The target is Coiled-coil domain-containing protein 134 from Schistocephalus solidus, possibly a single domain of it.

Target sequence: MTNLSKCCFTCFILLQLLLPSCTQVNTLKYNQAMYKAKREEHFVHLMEIAQLDDTTTMIELVTRLIVQLLELLNLHRSALLKATLARPDMAPNDVGAAEAYAMVVENCPFLADLILRFPDSAREVLAPHRSQYNELIAWAFEFTRQSKFPSETDLKLLTLAEQELNLIPRPNTYVNPFADATKHRQLAELREFERRHGKQELRSKLRRPRLTPRTEL

Starting minibinder: MSFVEAVLELAKEAFRSGNFFLELILALIAMAKSKGPTPEEMDEVFREMFEIYKEYVERRSDDDDE

Structure prediction before any mutation:
Amino acid sequence: MTNLSKCCFTCFILLQLLLPSCTQVNTLKYNQAMYKAKREEHFVHLMEIAQLDDTTTMIELVTRLIVQLLELLNLHRSALLKATLARPDMAPNDVGAAEAYAMVVENCPFLADLILRFPDSAREVLAPHRSQYNELIAWAFEFTRQSKFPSETDLKLLTLAEQELNLIPRPNTYVNPFADATKHRQLAELREFERRHGKQELRSKLRRPRLTPRTEL
Amino acid sequence: MSFVEAVLELAKEAFRSGNFFLELILALIAMAKSKGPTPEEMDEVFREMFEIYKEYVERRSDDDDE
Repeated sequence: MTNLSKCCFTCFILLQLLLPSCTQVNTLKYNQAMYKAKREEHFVHLMEIAQLDDTTTMIELVTRLIVQLLELLNLHRSALLKATLARPDMAPNDVGAAEAYAMVVENCPFLADLILRFPDSAREVLAPHRSQYNELIAWAFEFTRQSKFPSETDLKLLTLAEQELNLIPRPNTYVNPFADATKHRQLAELREFERRHGKQELRSKLRRPRLTPRTEL
Repeated sequence: MSFVEAVLELAKEAFRSGNFFLELILALIAMAKSKGPTPEEMDEVFREMFEIYKEYVERRSDDDDE
């Protein structure tokens, strides 16, 4: 009988909504299982973003998500510094500080993923506030690195993202694993975005290439 | 209820149930998968959700200080 199955499903969903998450309740200290679960959730989100049919919407979303992640990191950095719990290798027990700690540590690899997959969007976000954002990223990635939660893969993502943004020197062997697909997608997105907001000016620049191409640092 | 308003209500409910930033990301992805919001709708969603989240964080910090 489908009605009984629907009733059980509805009760389960309502119960989940009414109960605080055990991983977020005061009785649990932030741990590796919570970190890994969040990394898996972020990977699913990255795959869903990559599957969006409308590349203009994808780039608009990603650009704003990068800004939001930076604002999130700044908010929780302030909370951690105010709480005088500047020990990245020890998750705090205080609920507010524990949330700030978790948010910094788990969202840095997510930001690194977005930077590597959408490097032109990341550079566009950073440009108006480069000094402030560079300092924030440097602090947050080092805090996260020292936390002991990142896997070796996550640590590599942090380093690659810093190299992509030229926050640290690139070795001669540097390769962005996503560069070809991301770059072509972002160029198509730039044209579409400009069709809405300033296509005439930028289209002229694209049709008449500059004599001095922009150089990455 | 507008599309933006529906996404914001979903995010508020997730914050109240203790599902922190995860539900914001899910709401944004769901929004992006539908009819594709305008840039103005995206700006409004991100701005309003972050303000709601900041209020949630501040209230939680005040409760812990007591």

All structures and changes in binding described here are computational predictions, and none has been checked by measurement.

The first trial applies Ala6→Glu/Leu22→Ala to the starting binder. Ala6, in helix 1, has no steady target contact, while Leu22, in helix 2, rests against the target's His45. The variant comes out ahead in the prediction and becomes the current lead. Glu6 makes no lasting contact, and Ala22 only grazes the target's Glu41 and His45. The binder shifts, however, and its Asn19 gains a hydrogen bond to the target's Lys38. A smaller residue at 22 may let helix 2 settle more comfortably.

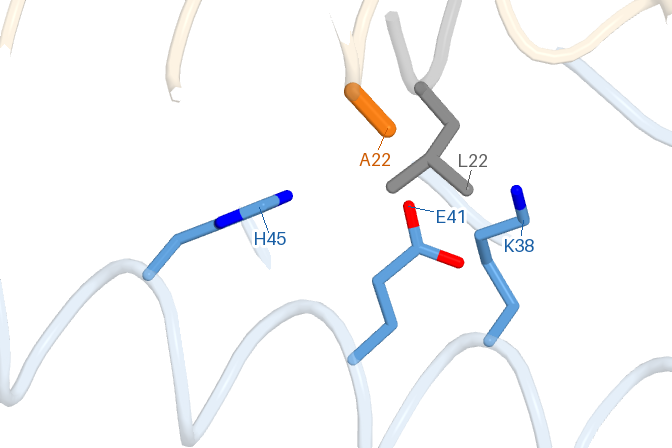
Leu22→Ala near the target's Lys38, Glu41 and His45, with the old side chain gray, the new one orange and target residues blue. Each close-up shows one of several predicted models, with close polar atoms joined by dashes; the discussion ignores those that don't recur across predictions.

Trial 2 tests Phe20→Asp/Phe46→Leu/Lys54→Arg. The loop residue Phe20 now has no steady partner. In helix 3, Phe46 lies against the target's Leu61, Arg64, Leu65 and Gln68, and Lys54 against its Leu75. The predicted effect is strongly negative, and no reliable complex emerges. Leucine may be too small to cover the surface under Phe46, though any of the swaps could contribute.

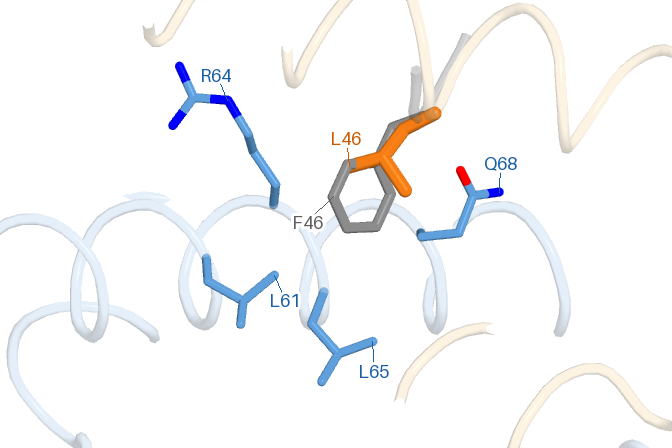
Phe46→Leu, laid onto the earlier pose, with the target's Leu61, Arg64, Leu65 and Gln68.

Next comes Ala22→Gln/Pro39→Gln. Ala22 sits just within reach of the target's Glu41 and His45, and the backbone of Pro39, in helix 3, hydrogen-bonds to the target's Arg64. This pair is far inferior by the score, and its placement is uncertain. Glutamine may crowd position 22 again, but losing the rigid proline could also matter.

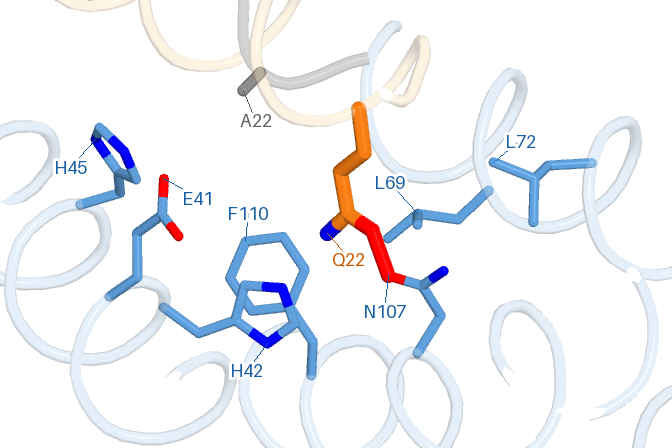
Ala22→Gln among target residues including Glu41, His42, His45 and Phe110.

Trial 4 combines Phe21→Asp/Met42→Glu/Tyr56→Asn. Phe21, in helix 2, nestles against the target's Leu65, Gln68, Leu69 and Leu72. In helix 3, Met42 contacts the target's Glu60 and Arg64, and Tyr56 brushes its Glu99. The swaps are predicted to be very harmful, leaving no dependable binding geometry. Burying aspartate among leucines is probably costly, and Glu42 could be repelled by the target's Glu60.

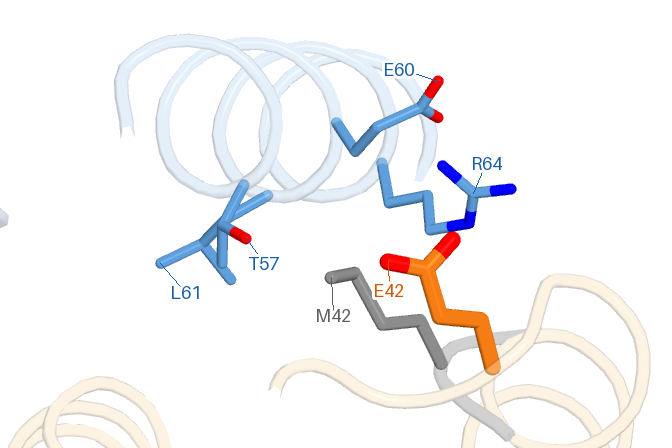
Met42→Glu, laid onto the earlier pose, beside the target's Thr57, Glu60, Leu61 and Arg64.

Trial 5 makes Asp43→Ser/Ser61→Arg, both in helix 3. Asp43 forms a salt bridge with the target's Arg64, while Ser61 hardly reaches its Gly96. The design falls behind in the prediction. Ser43 only skims Arg64, and Arg61 meets the target's Ala79 but approaches its similarly charged Lys82. The binder's Ile25, Leu28 and Met42 also lose some packing. The broken salt bridge is a plausible cause.

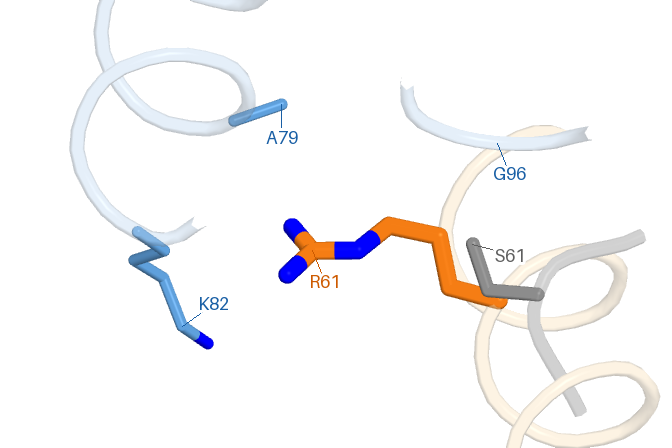
Ser61→Arg with the target's Ala79, Lys82 and Gly96.

Trial 6 introduces Ala22→Ser/Ala27→Ile/Leu28→Gln/Ser61→Arg. Ala22 and Ser61 have only marginal contacts, Ala27 in helix 2 has no steady one, and its neighbor Leu28 leans on the target's Leu61. The result is superior by the score and becomes the current lead. In a shifted pose, Ser22 hydrogen-bonds to the target's Lys38, Gln28 to its Gln68 and Arg61 to its His76, while Ile27 packs against its Ile13. Serine seems to add a polar partner with little bulk, although the credit cannot be divided. Arg61 is evidently acceptable in this setting, where Asp43 is intact.

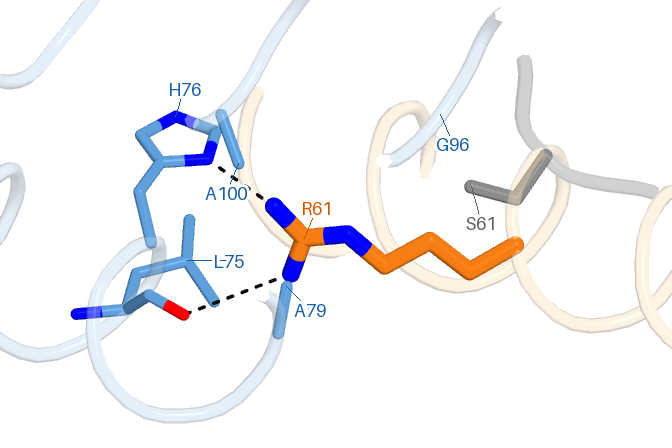
Ser61→Arg near the target's Leu75, His76, Ala79, Gly96 and Ala100.

Trial 7 tries Phe50→His/Arg60→Tyr in helix 3. Phe50 covers the target's Gln68, Glu71 and Leu72, and Arg60 pairs with its Glu99. The predicted effect is large and negative. His50 hydrogen-bonds to Glu71 but leaves Gln68 and Leu72, and Tyr60 rests on the target's Gly96 with no salt bridge. The new contacts probably cannot repay the loss of both nonpolar packing and a charge pair.

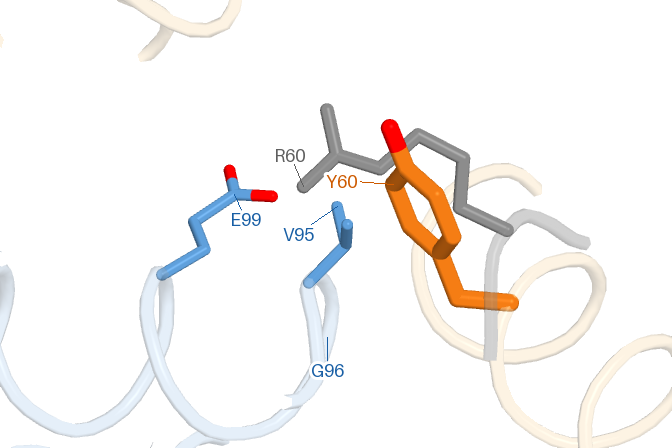
Arg60→Tyr beside the target's Val95, Gly96 and Glu99.

In trial 8 the swaps are Phe20→Asp/Pro39→Leu. Phe20 lightly brushes the target's Glu99 and Met103, as Pro39 does its Arg64. This design comes out ahead in the prediction and takes over as the current lead. Asp20 forms a salt bridge with the target's Lys38, despite lying near its Glu106, while Leu39 just reaches its Thr56 and Thr57. Trading an underused ring for a charge pair likely helps. This also suggests that Asp20 was not the main problem in trial 2, nor the loss of proline in trial 3.

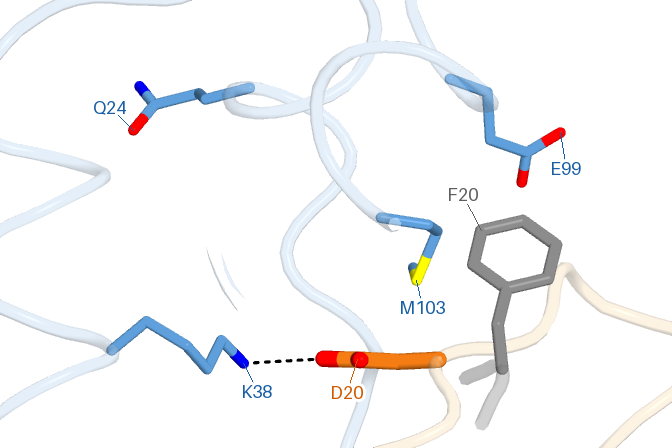
Phe20→Asp with the target's Gln24, Lys38, Glu99 and Met103.

Trial 9 pairs Ser34→Leu/Phe46→Leu. Ser34, in helix 2, touches the target's Phe9. Phe46 packs against the target's Leu61 and Arg64, and its backbone hydrogen-bonds to Gln68. By the score, the variant is markedly inferior. Leu34 still meets Phe9, but Leu46 keeps only Arg64, and the binder's Lys33 and Lys35 lose salt bridges to the target's Glu48 and Asp53. Together with trial 2, this points to a need for the broad ring at 46, though that swap is never tested alone.

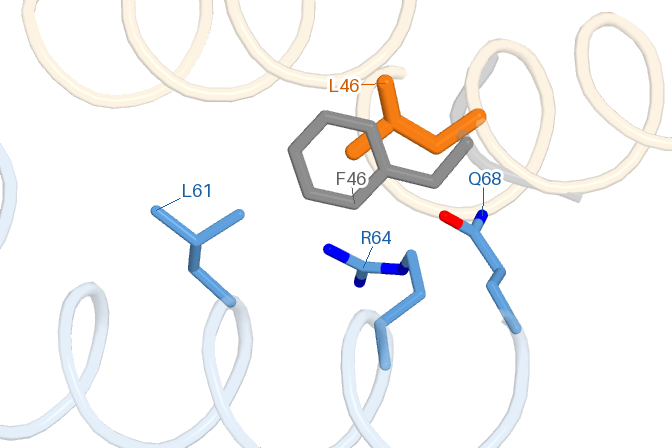
Phe46→Leu against the target's Leu61, Arg64 and Gln68.

Trial 10 brings Asp20→Leu/Ile25→Thr/Glu41→Ser. Asp20 pairs with the target's Lys38, and the binder's Glu41, in helix 3, with the target's Lys6. Ile25, in helix 2, fits against the target's His45 and Phe110. The combination is predicted to be severely harmful, and the model cannot place it convincingly. Removing these charges while putting a smaller, more polar residue against aromatic rings probably takes away too much at once.

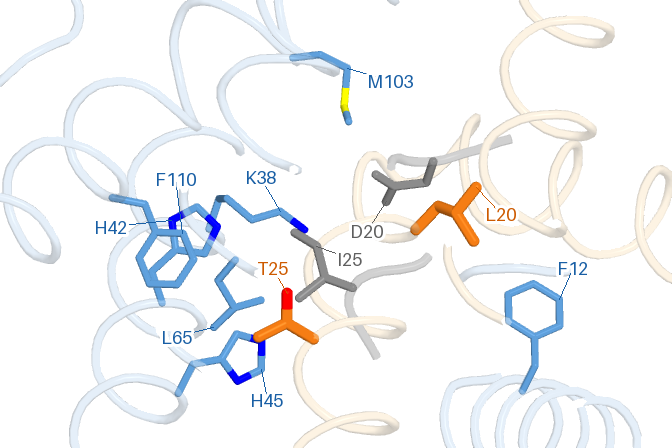
Ile25→Thr and Asp20→Leu among target residues including Lys38, His45, Met103 and Phe110.

Trial 11 makes Phe3→Leu/Leu10→Ala/Gly36→Lys. In helix 1, Phe3 contacts the target's Lys6 and Phe9, and Leu10 its Ile13 and Leu14. The loop residue Gly36 skims the target's Thr2, Ser5 and Lys6. The predicted effect is positive, making this the current lead. Leu3 and Lys36 have no steady partners and Ala10 scarcely reaches Ile13, so their own contacts do not explain the gain. The pose shifts, bringing the binder's Ser22 against the target's Lys38, Ala32 against its Leu61, and Lys33 into a hydrogen bond with its Gln51. A slimmer helix 1 may let helix 2 seat better.

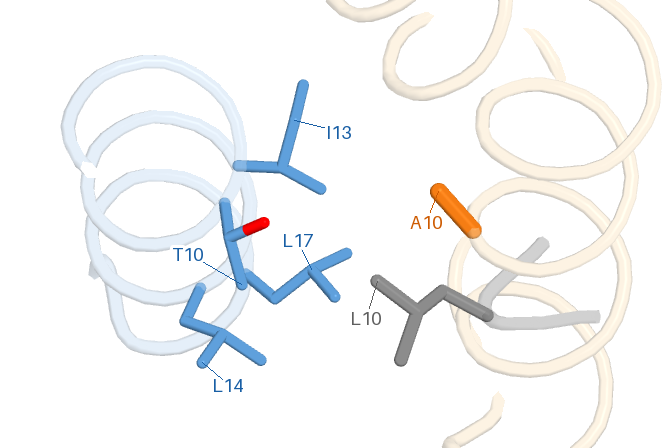
Leu10→Ala facing the target's Thr10, Ile13, Leu14 and Leu17.

Trial 12 tests Asn19→Gly/Met42→Phe. Asn19, in a loop, grazes the target's Leu17, and Met42 lies along its Glu60, Leu61 and Arg64. The swaps are predicted to be harmless but bring no clear gain, so the current lead stays. Gly19 has no steady contact, while Phe42 keeps methionine's partners and adds the target's Thr57. This site seems to accept either large nonpolar side chain.

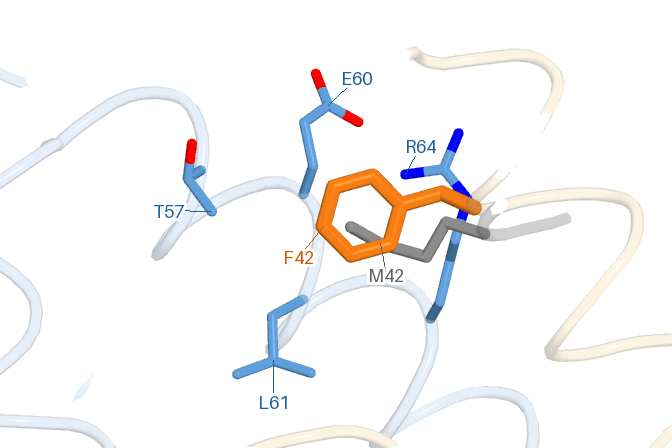
Met42→Phe with the target's Thr57, Glu60, Leu61 and Arg64.

Trial 13 changes helix 2 with Phe21→Arg/Ser22→Glu/Gln28→Leu. Phe21 sits against the target's Gln68 and Leu72. Ser22 touches the target's Lys38 and hydrogen-bonds to its Glu41 and His45, while Gln28 hydrogen-bonds to its Gln68. The variant lands far behind in the prediction. It adopts a different pose, with Arg21 pairing with the target's Glu99, Glu22 meeting its Leu19 and Thr23, and Leu28 its Leu15. Since earlier leads carried Leu28, the long charged residues at 21 and 22 are the likelier cause.

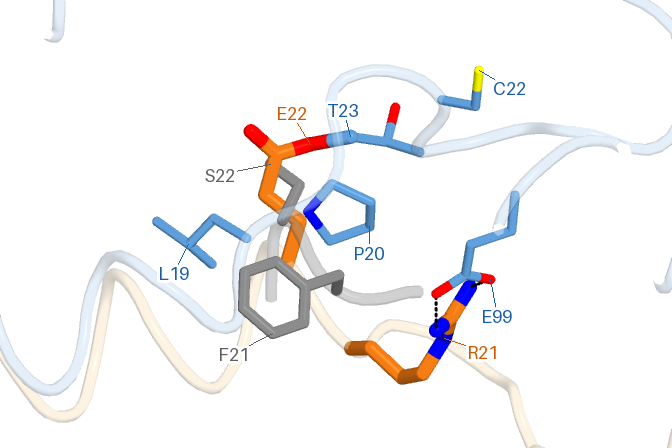
Phe21→Arg and Ser22→Glu, with the old binder laid onto the new pose, near the target's Leu19, Pro20, Cys22, Thr23 and Glu99.

Trial 14 applies Phe21→Ile/Glu23→Met/Ala32→Arg, all in helix 2. Phe21 contacts the target's Gln68 and Leu72, Glu23 brushes its Gln16, and Ala32 tucks against its Leu61. The predicted effect is heavily negative, with no trustworthy arrangement of the complex. Isoleucine may lack the ring's reach despite being nonpolar, and arginine may not fit where alanine did.

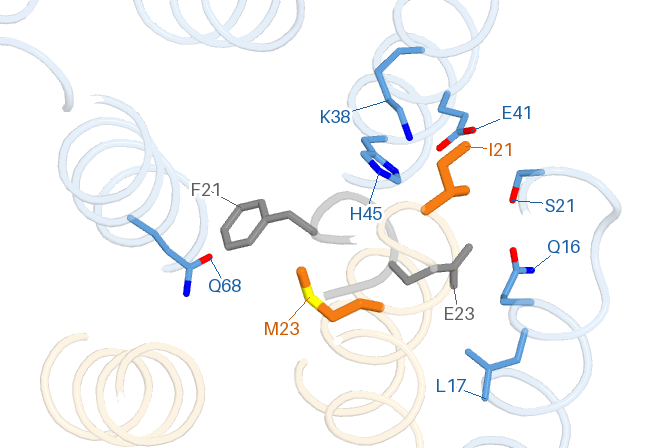
Phe21→Ile and Glu23→Met, laid onto the earlier pose, with target residues including Gln16, Leu17, His45 and Gln68.

Trial 15 combines Glu23→Gln/Phe50→Glu. Glu23 makes only slight contact with the target's Gln16, whereas Phe50 packs against its Glu71 and Leu72. The design is far inferior by the score. Gln23 reaches the target's Leu17, but Glu50 finds no steady partner, and the binder's Ser22, Ala32 and Phe46 lose packing. As with histidine in trial 7, a polar residue seems a poor substitute for Phe50, and Glu71 may also repel this one.

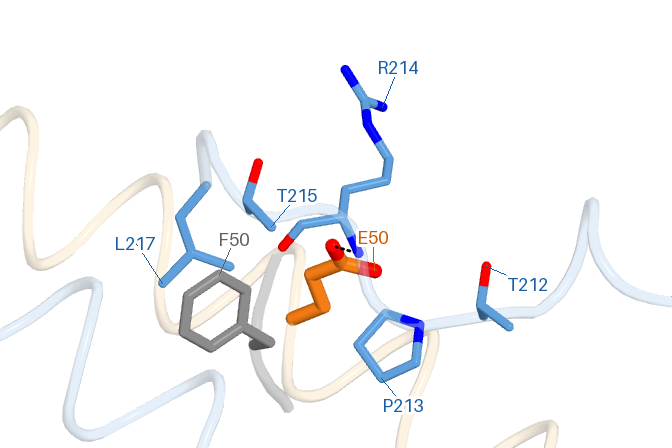
Phe50→Glu, with the old binder laid onto the new pose, and the target's Thr212, Pro213, Arg214, Thr215 and Leu217.

The best design overall is the lead from trial 11, which carries forward the swaps of trials 1, 6, 8 and 11. It is far superior to the starting binder by the score, and its interface is modelled with confidence.

Final sequence: MSLVEEVLEAAKEAFRSGNDFSELILIQIAMAKSKKPTLEEMDEVFREMFEIYKEYVERRRDDDDE

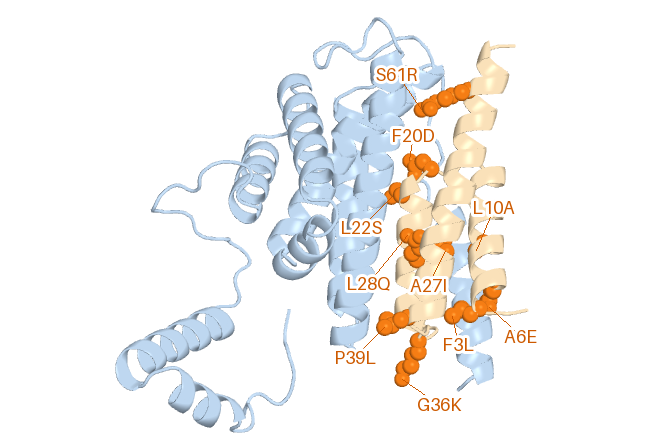
The whole final complex, with the target pale blue, the binder pale orange and side chains that differ from the start as orange spheres.

For this target, the predictions favor a nonpolar core supplied by binder helices 2 and 3. Phenylalanines at 21, 46 and 50 cover the target helix running from Leu61 to Leu72. Ile25 and Ile29 pack around the target's His45, and position 42 accepts methionine or phenylalanine. Small residues appear to suit tight spots: serine at 22, which hydrogen-bonds to the target's Glu41 and His45, and alanine at 32. Helix 1 seems not to need bulk at 3 or 10.

Around that core, the predictions favor complementary polar groups. The binder's Asp20, Lys33, Asp43 and Arg60 pair with the target's Lys38, Glu48, Arg64 and Glu99, respectively. Its Gln28 hydrogen-bonds to the target's Gln68, and its Tyr53 and Arg61 to the target's His76. Because the swaps came in groups, each individual preference remains an inference. The predictions argue against shrinking the core phenylalanines or making them polar, placing long side chains at 22 or 32, and giving up the salt bridges at the rim.